Nanobody substitutions against a Microbacteriaceae DUF3892 domain-containing protein

Target, a DUF3892 domain-containing protein from Microbacteriaceae (possibly one domain of it): MADYAVTGVTKDDDGDIVEVCGPWGKVSLVTAVQLLRIGSTFYVPLKNNRRADITEVRGTNRPYLRTNWDGTTKNNLEELDPC

Starting nanobody (VHH): QVQLQESGGGLVMTGGSLRLSCAVSGRTSSVHTVAWFRQAPGKEREFVSGMILVGENTYSADSVKDRFTISRDKTKNTVYLQMNSLKPEDTAVYYCAAVGLSEDLDLYDPNDYDYWGQGTQVTVSS

This is the structural model for those sequences.
Amino acid sequence: MADYAVTGVTKDDDGDIVEVCGPWGKVSLVTAVQLLRIGSTFYVPLKNNRRADITEVRGTNRPYLRTNWDGTTKNNLEELDPC
Amino acid sequence: QVQLQESGGGLVMTGGSLRLSCAVSGRTSSVHTVAWFRQAPGKEREFVSGMILVGENTYSADSVKDRFTISRDKTKNTVYLQMNSLKPEDTAVYYCAAVGLSEDLDLYDPNDYDYWGQGTQVTVSS
């Protein structure tokens, strides 16, 4: 299974993430969710060789992605540069 | 819209190997995932191995993951299933199936796949 470093996101007009990207390229949110479901992993690289793992959250209308708790209330994914 | 054609089935002795091919044609750009399923007589169709085509990310049933490998030749729009160390319980009709990108798919569930080949028989003898 692949382990994807996420360094950027694309947001729609409502501010919702619709793509994620990194050195490996980019994929839509729906594809990223399917990759998570088959056992691939995504993460946001942090300082000092740490990482924030990305998980699927199943919403009312569609799934979305969040980083795991890293000792802060920050969603590391929302702070990334645009793809 | 999408057509699938399996090939490579046949008779093989226990411990042997076969490689199945699934040629994908038609609107191939609409295909997100290709997977192999199998059905033994009197049993339901079961998941074997699959690939999300973006990044060629693979997943397999636990019973075959150490013996079967799924791969792709993008230039030929063909997906392969390499089956090694075959056992009599691997005897089944093997089907290639495909599905496009959609929310809430269960990629392990044959009922969520929209396109199917006609199947190729694999028989493993003692």

The site centres on a target helix carrying V30, T31, Q34, L35, R37 and I38, together with the strands and loops beside it. In the starting design, the binder's H32 in CDR1 hydrogen-bonds to target T31 and rests against Q34. From CDR2, I52 lies across target Q34, L35 and I38, N57 hydrogen-bonds to Y4 and touches L35, and Y59 meets I38. From CDR3, L101 contacts target V30 and L107 contacts Q34.

Residues are numbered sequentially along each chain, without an antibody numbering scheme. All structures and binding effects here are model predictions, not experimental findings. Every substitution is in the binder, and each mutant is built on and compared with the current lead, initially the starting design.

L101I leaves predicted binding about the same. In CDR3, isoleucine sits against target V30 just as leucine does. The two side chains are equal in size and both nonpolar, so this contact appears to tolerate a change in branching. The current lead keeps L101.

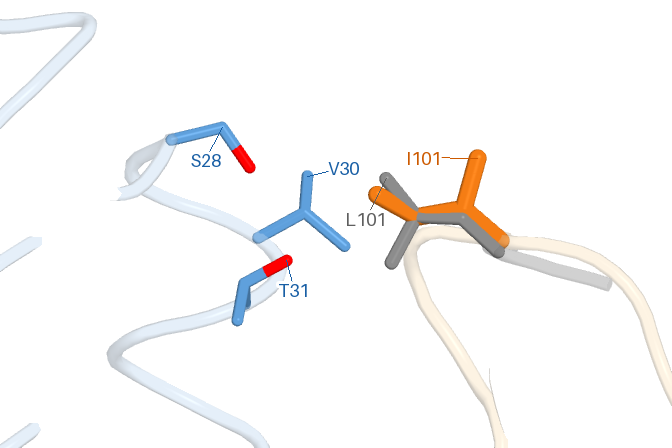
L101I beside target S28, V30 and T31, with the old side chain in gray, the new one in orange and target residues in blue. The close-ups each come from a single predicted structure, whose polar contacts are dashed; some don't hold up in repeat predictions, and the text doesn't count them.

T58N makes no appreciable difference to predicted binding. The CDR2 threonine only grazes target M1 and I38, and asparagine grazes I38 alone. Exchanging one small polar side chain for another at the rim of the interface seems to cost little, and T58 stays.

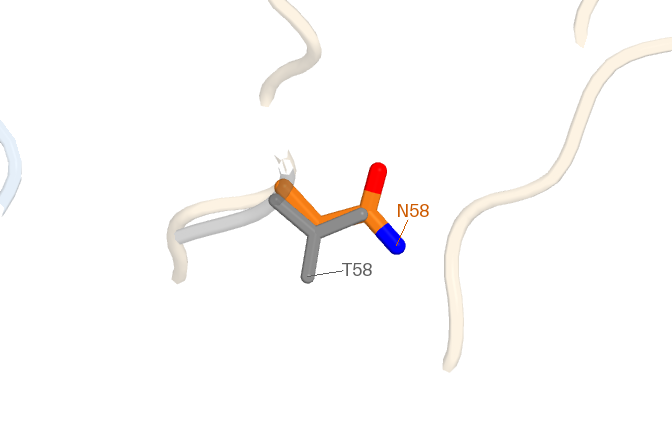
T58N, with no target residue near enough to be drawn.

N57D is a better predicted binder. Asparagine at this CDR2 position hydrogen-bonds to target Y4 and touches L35. Aspartate keeps both contacts, fits more closely against Y4 and adds a hydrogen bond to target S40. It has nearly the same shape as asparagine, but both of its terminal oxygens accept hydrogen bonds, which probably suits a spot flanked by tyrosine and serine hydroxyls. This mutant becomes the current lead.

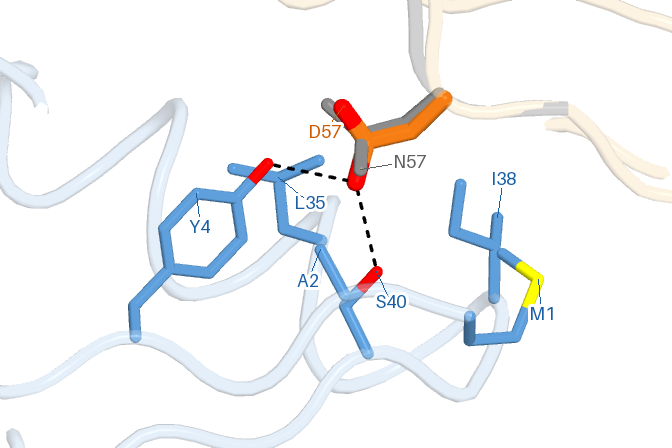
N57D among target M1, A2, Y4, L35, I38 and S40.

T58I is predicted to weaken binding. The threonine's faint contacts with target M1 and I38 disappear, isoleucine makes no lasting contact of its own, and the binder shifts on the target. Since asparagine is tolerated here, the position may prefer a polar side chain, though such small contacts do not fully explain the loss. T58 is retained.

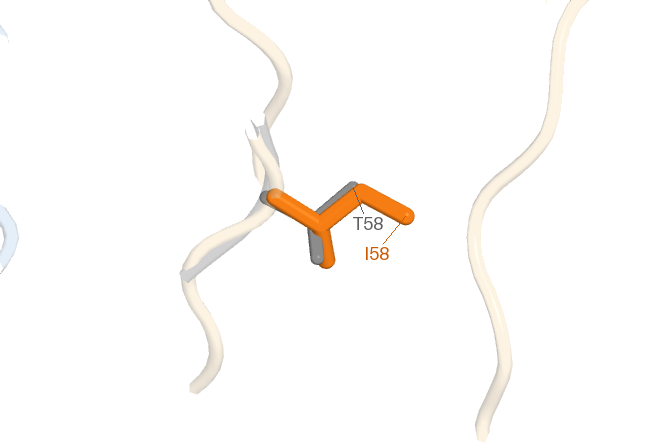
T58I, with no target residue within drawing range.

L107N gives a poorer predicted binder. The CDR3 leucine lies against target Q34, whereas asparagine leaves Q34 and touches I38. A shorter, polar side chain is probably a poor replacement for leucine's nonpolar surface along the helix. The current lead keeps L107.

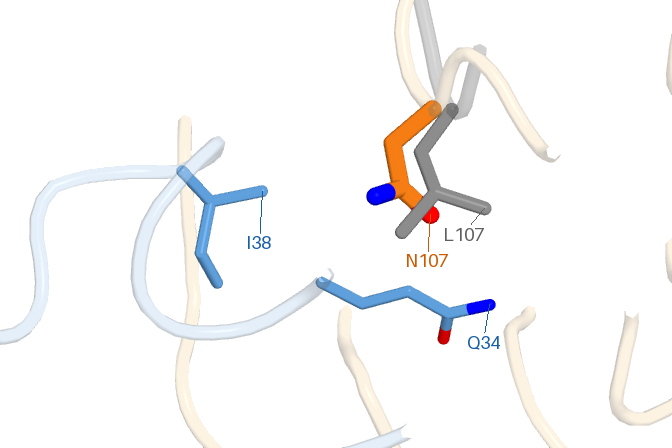
L107N next to target Q34 and I38.

D57L is predicted to weaken binding greatly. Aspartate hydrogen-bonds to target Y4 and S40 while resting against Y4 and L35, and a leucine side chain can form neither bond. The mutant cannot be placed reliably on the target, so its contacts are unknown, but the loss of polar pairing is a likely cause. D57 stays.

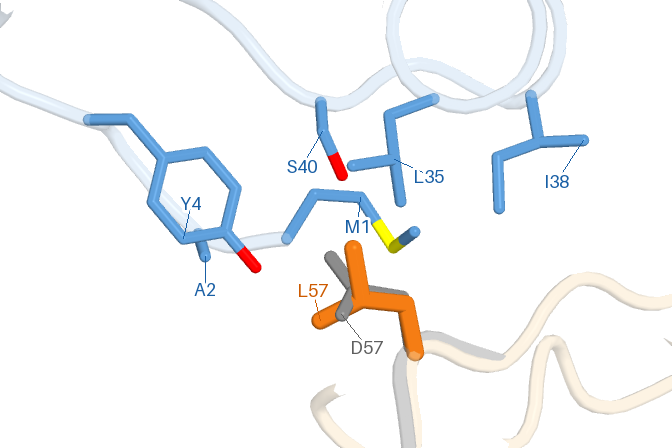
D57L laid onto the earlier design's pose, with target M1, A2, Y4, L35, I38 and S40.

S102G is a far poorer predicted binder. S102 in CDR3 hydrogen-bonds to target Q34 through its backbone, and with glycine the binding arrangement becomes uncertain. Glycine has the same backbone groups, so the contact alone does not explain this. Its extra flexibility may loosen the loop that presents them. The substitution is dropped.

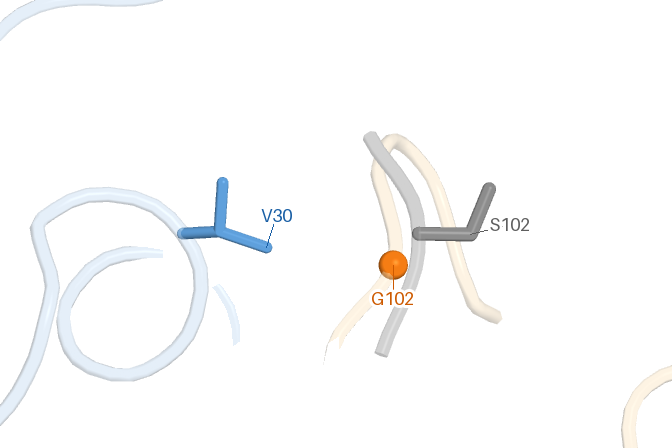
S102G near target V30.

With Y108M, predicted binding is much weaker. The CDR3 tyrosine only brushes target R37 and I38, yet the methionine mutant has no dependable placement. The direct contacts seem too light to account for so large an effect, and the aromatic ring may instead help support CDR3. The current lead keeps Y108.

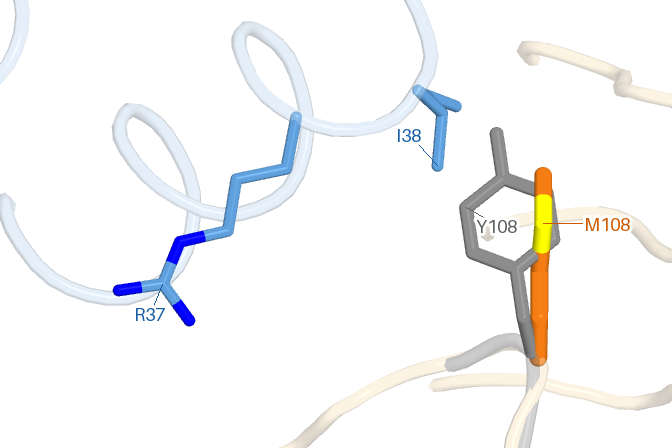
Y108M superimposed on the earlier design's pose, beside target R37 and I38.

L101G is predicted to weaken binding sharply. Glycine removes the side chain that covers target V30, and no trustworthy complex emerges. Together with the neutral isoleucine result, this suggests that position 101 needs nonpolar bulk more than one exact shape, although added loop flexibility could also contribute. L101 remains.

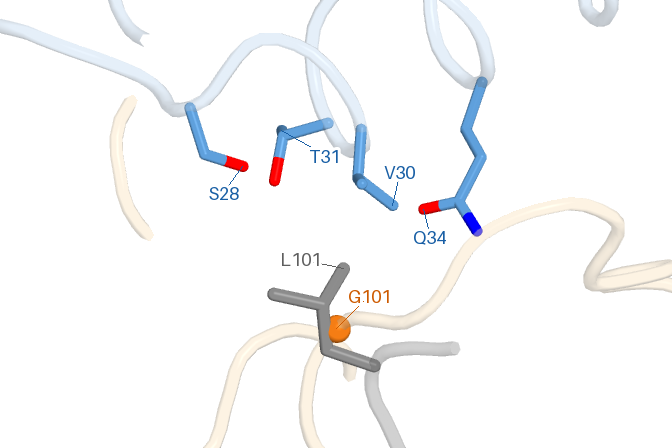
L101G facing target S28, V30, T31 and Q34.

L107R makes a much poorer predicted binder. The leucine that rests on target Q34 gives way to a long, positively charged side chain, and the binder's position can no longer be assigned with confidence. Arginine may be hard to accommodate against the helix, where target R37 already carries a positive charge. It is not carried forward.

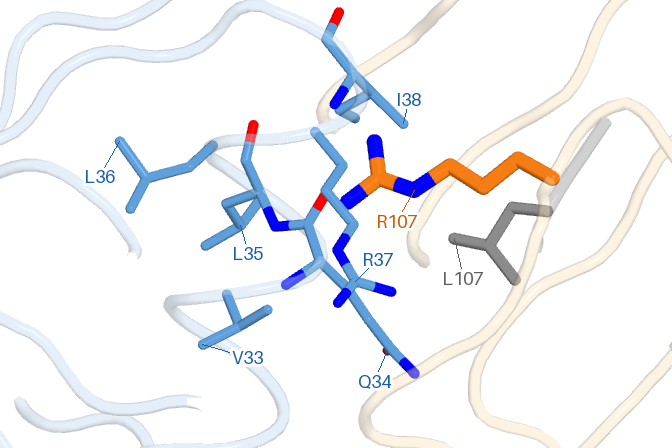
L107R laid onto the earlier design's pose, along target V33, Q34, L35, L36, R37 and I38.

D57A is predicted to weaken binding. Alanine loses the hydrogen bonds to target Y4 and S40 and only skims Y4, L35 and I38. The loss is smaller than with leucine, perhaps because alanine merely leaves the hydroxyls unpartnered while leucine also pushes nonpolar bulk toward them. D57 is kept.

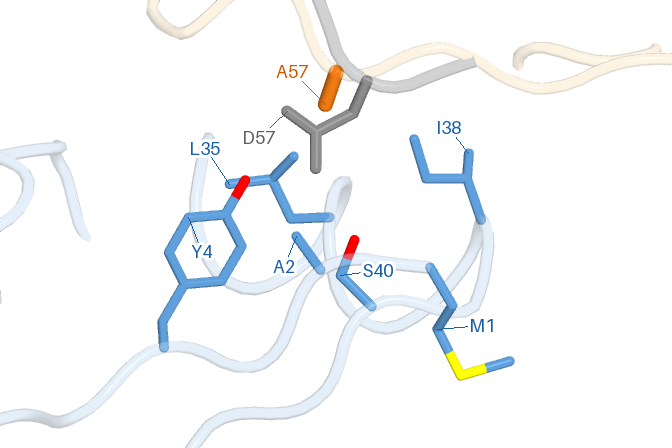
D57A among target M1, A2, Y4, L35, I38 and S40.

L107P is a poorer predicted binder. Proline contacts target R37 and I38 in place of leucine's partner, Q34. It is nonpolar but short, and it constrains the backbone, so it probably cannot reach along the helix as leucine does. As with asparagine, touching other helix residues does not appear to make up for leaving Q34. L107 stays.

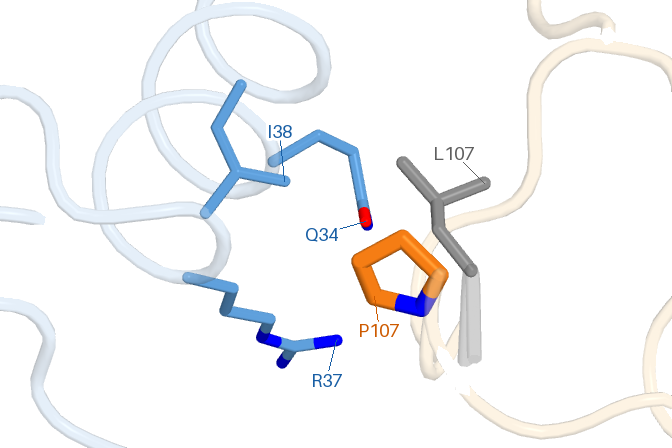
L107P beside target Q34, R37 and I38.

H32F is predicted to strengthen binding. In the current lead, the CDR1 histidine hydrogen-bonds to target T31 and Q34 and leans on Q34. Phenylalanine gives up both bonds and lays its ring against the same two residues. Polar residues also offer carbon surface, such as threonine's methyl and glutamine's methylenes, and covering it may be worth more than hydrogen bonds that compete with water. The current lead is now H32F/N57D.

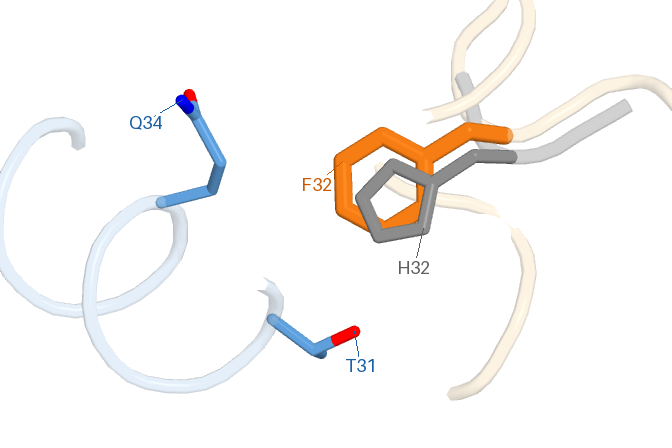
H32F against target T31 and Q34.

G55L is a far better predicted binder. The CDR2 glycine makes no persistent contact, while leucine reaches target Y4, W24 and V27. Two aromatic rings and a valine form a natural partner for an aliphatic side chain, and burying this patch probably supplies much of the gain. Nearby, the binder's D57 also gains a hydrogen bond to the backbone of target M1 and contacts with M1 and I38, which suggests that the loop seats more closely. H32F/G55L/N57D becomes the current lead.

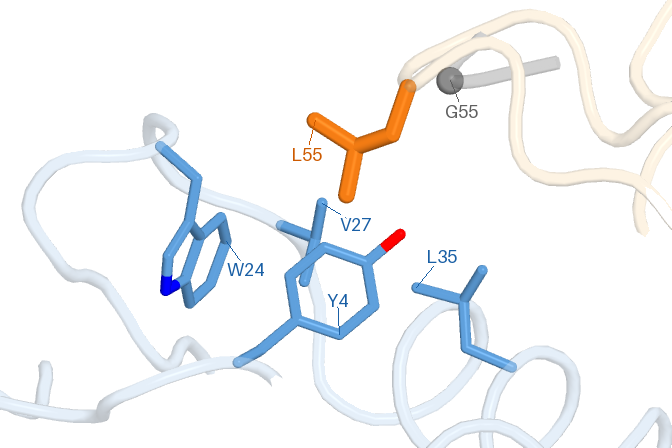
G55L with target Y4, W24, V27 and L35.

L107E is predicted to weaken binding severely. Glutamate replaces the leucine lying against target Q34, and the mutant has no reliable binding arrangement. A negative charge might seem a match for nearby target R37, but it fares as poorly as arginine does in the earlier background. The problem therefore looks less like the sign of the charge than the cost of placing any charge here. L107 is retained.

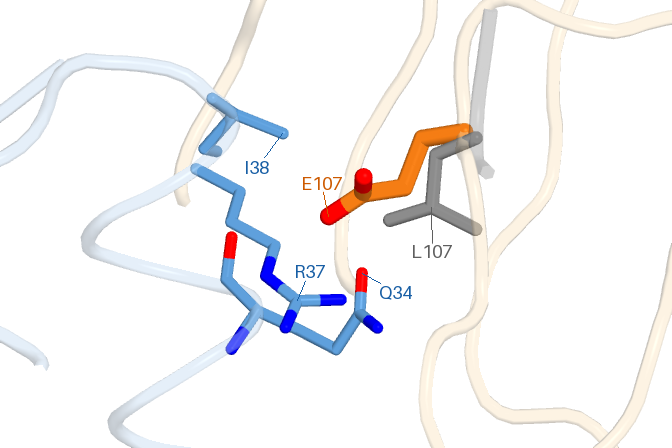
L107E overlaid on the earlier design's pose, near target Q34, R37 and I38.

T33A leaves predicted binding essentially unchanged. Neither threonine nor alanine at this CDR1 position keeps a contact with the target. Elsewhere, the binder's Y108 settles against target I38, with no evident benefit. The threonine side chain seems dispensable, but the current lead stays as it is.

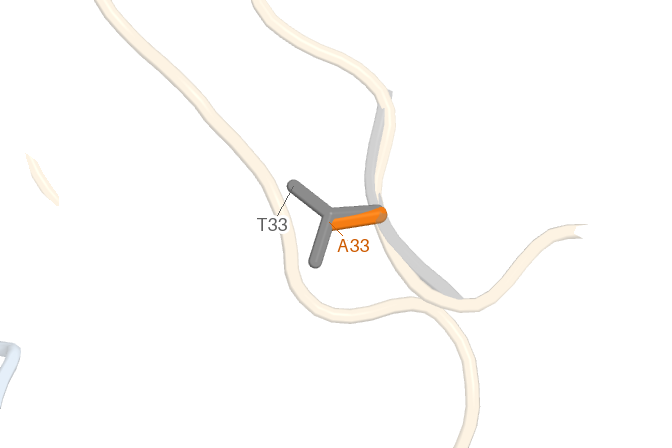
T33A, with no target residue close enough to show.

L107D is a far poorer predicted binder. The leucine that covers target Q34 is gone, and the complex is too uncertain for new contacts to be read. Aspartate is both short and charged, and its result fits the inference that this position needs an uncharged side chain with leucine's reach. L107 remains.

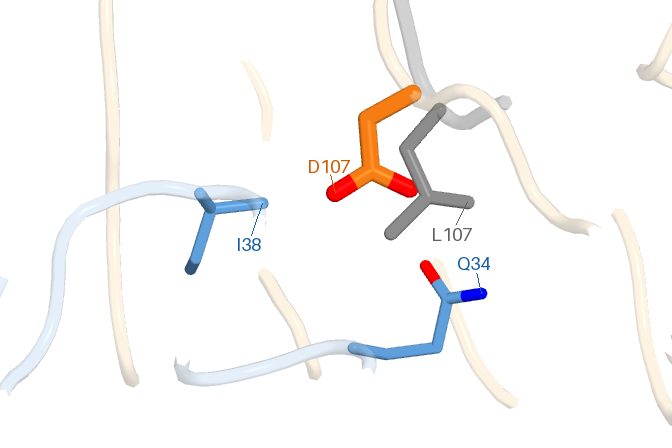
L107D laid onto the earlier design's pose, beside target Q34 and I38.

D57N, which restores the starting residue, is predicted to weaken binding. Asparagine here still hydrogen-bonds to target Y4 and S40 and touches L35. However, it loses aspartate's bond to the M1 backbone and its close fit against M1, Y4 and I38, and the backbone hydrogen bond between binder T58 and target M1 also goes. The S40 bond alone thus cannot explain aspartate's advantage in this background. The carboxylate may help hold the target's N-terminus, where a free amino group would be positively charged. D57 is kept.

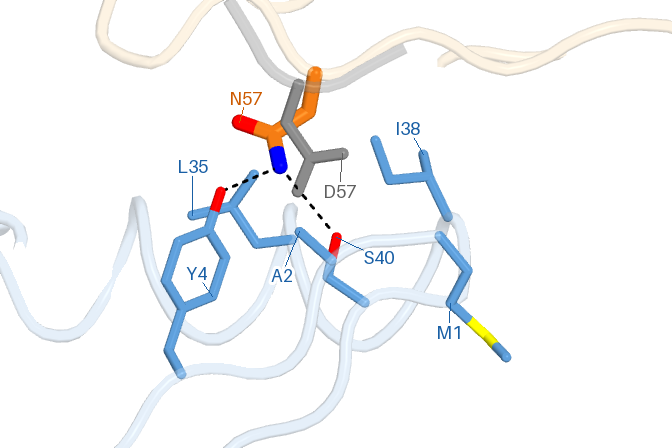
D57N among target M1, A2, Y4, L35, I38 and S40.

D57L, now in the background containing F32 and L55, gives a much poorer predicted binder. Leucine contacts target L35 and I38 but makes none of aspartate's hydrogen bonds to M1, Y4 and S40. The binder's I52 and L107 both lose target Q34, and T58 loses its backbone bond to M1, while Y108 gains a contact with I38. Even with the added nonpolar contacts of F32 and L55, the interface appears to depend on a polar anchor at 57. The substitution is dropped.

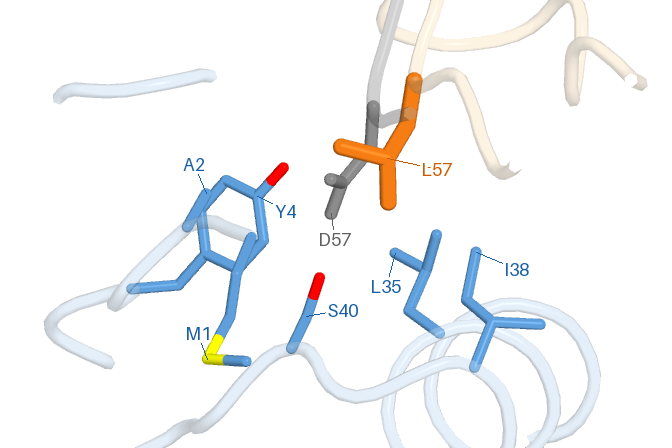
D57L with target M1, A2, Y4, L35, I38 and S40.

The best design overall is H32F/G55L/N57D, a far better predicted binder than the starting nanobody, with a confidently modelled interface.

Final sequence: QVQLQESGGGLVMTGGSLRLSCAVSGRTSSVFTVAWFRQAPGKEREFVSGMILVLEDTYSADSVKDRFTISRDKTKNTVYLQMNSLKPEDTAVYYCAAVGLSEDLDLYDPNDYDYWGQGTQVTVSS

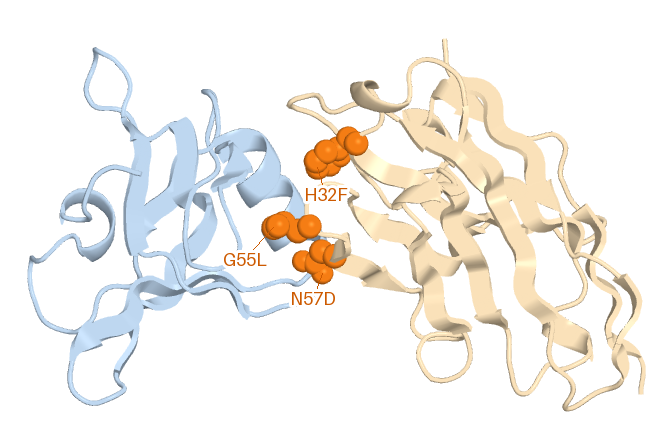
The whole final complex, with the target in pale blue, the binder in pale orange and the side chains that differ from the start as orange spheres.

For this target, the predictions favor nonpolar coverage of the helix and the neighbouring aromatic patch, joined to one acidic anchor. Leucine at binder position 55 covers target Y4, W24 and V27 and brings the largest predicted gain. Aspartate at 57 pairs with target Y4, S40 and the M1 backbone, and outranks asparagine, alanine and leucine. Along the helix, the preferred residues are phenylalanine at 32 against T31 and Q34, leucine or isoleucine at 101 against V30, and leucine at 107 against Q34. The binder's I52, Y59 and E103 also lie against the helix, and the L105 backbone hydrogen-bonds to target Q34, but these positions are untested.

The predictions disfavor nonpolar residues at 57, glycine at 101 or 102, and asparagine, proline or especially a charge of either sign at 107. Light contact does not make a position free to change, since isoleucine at 58 and methionine at 108 are both predicted to weaken binding. Alanine at 33 and asparagine at 58 are tolerated but offer no predicted gain.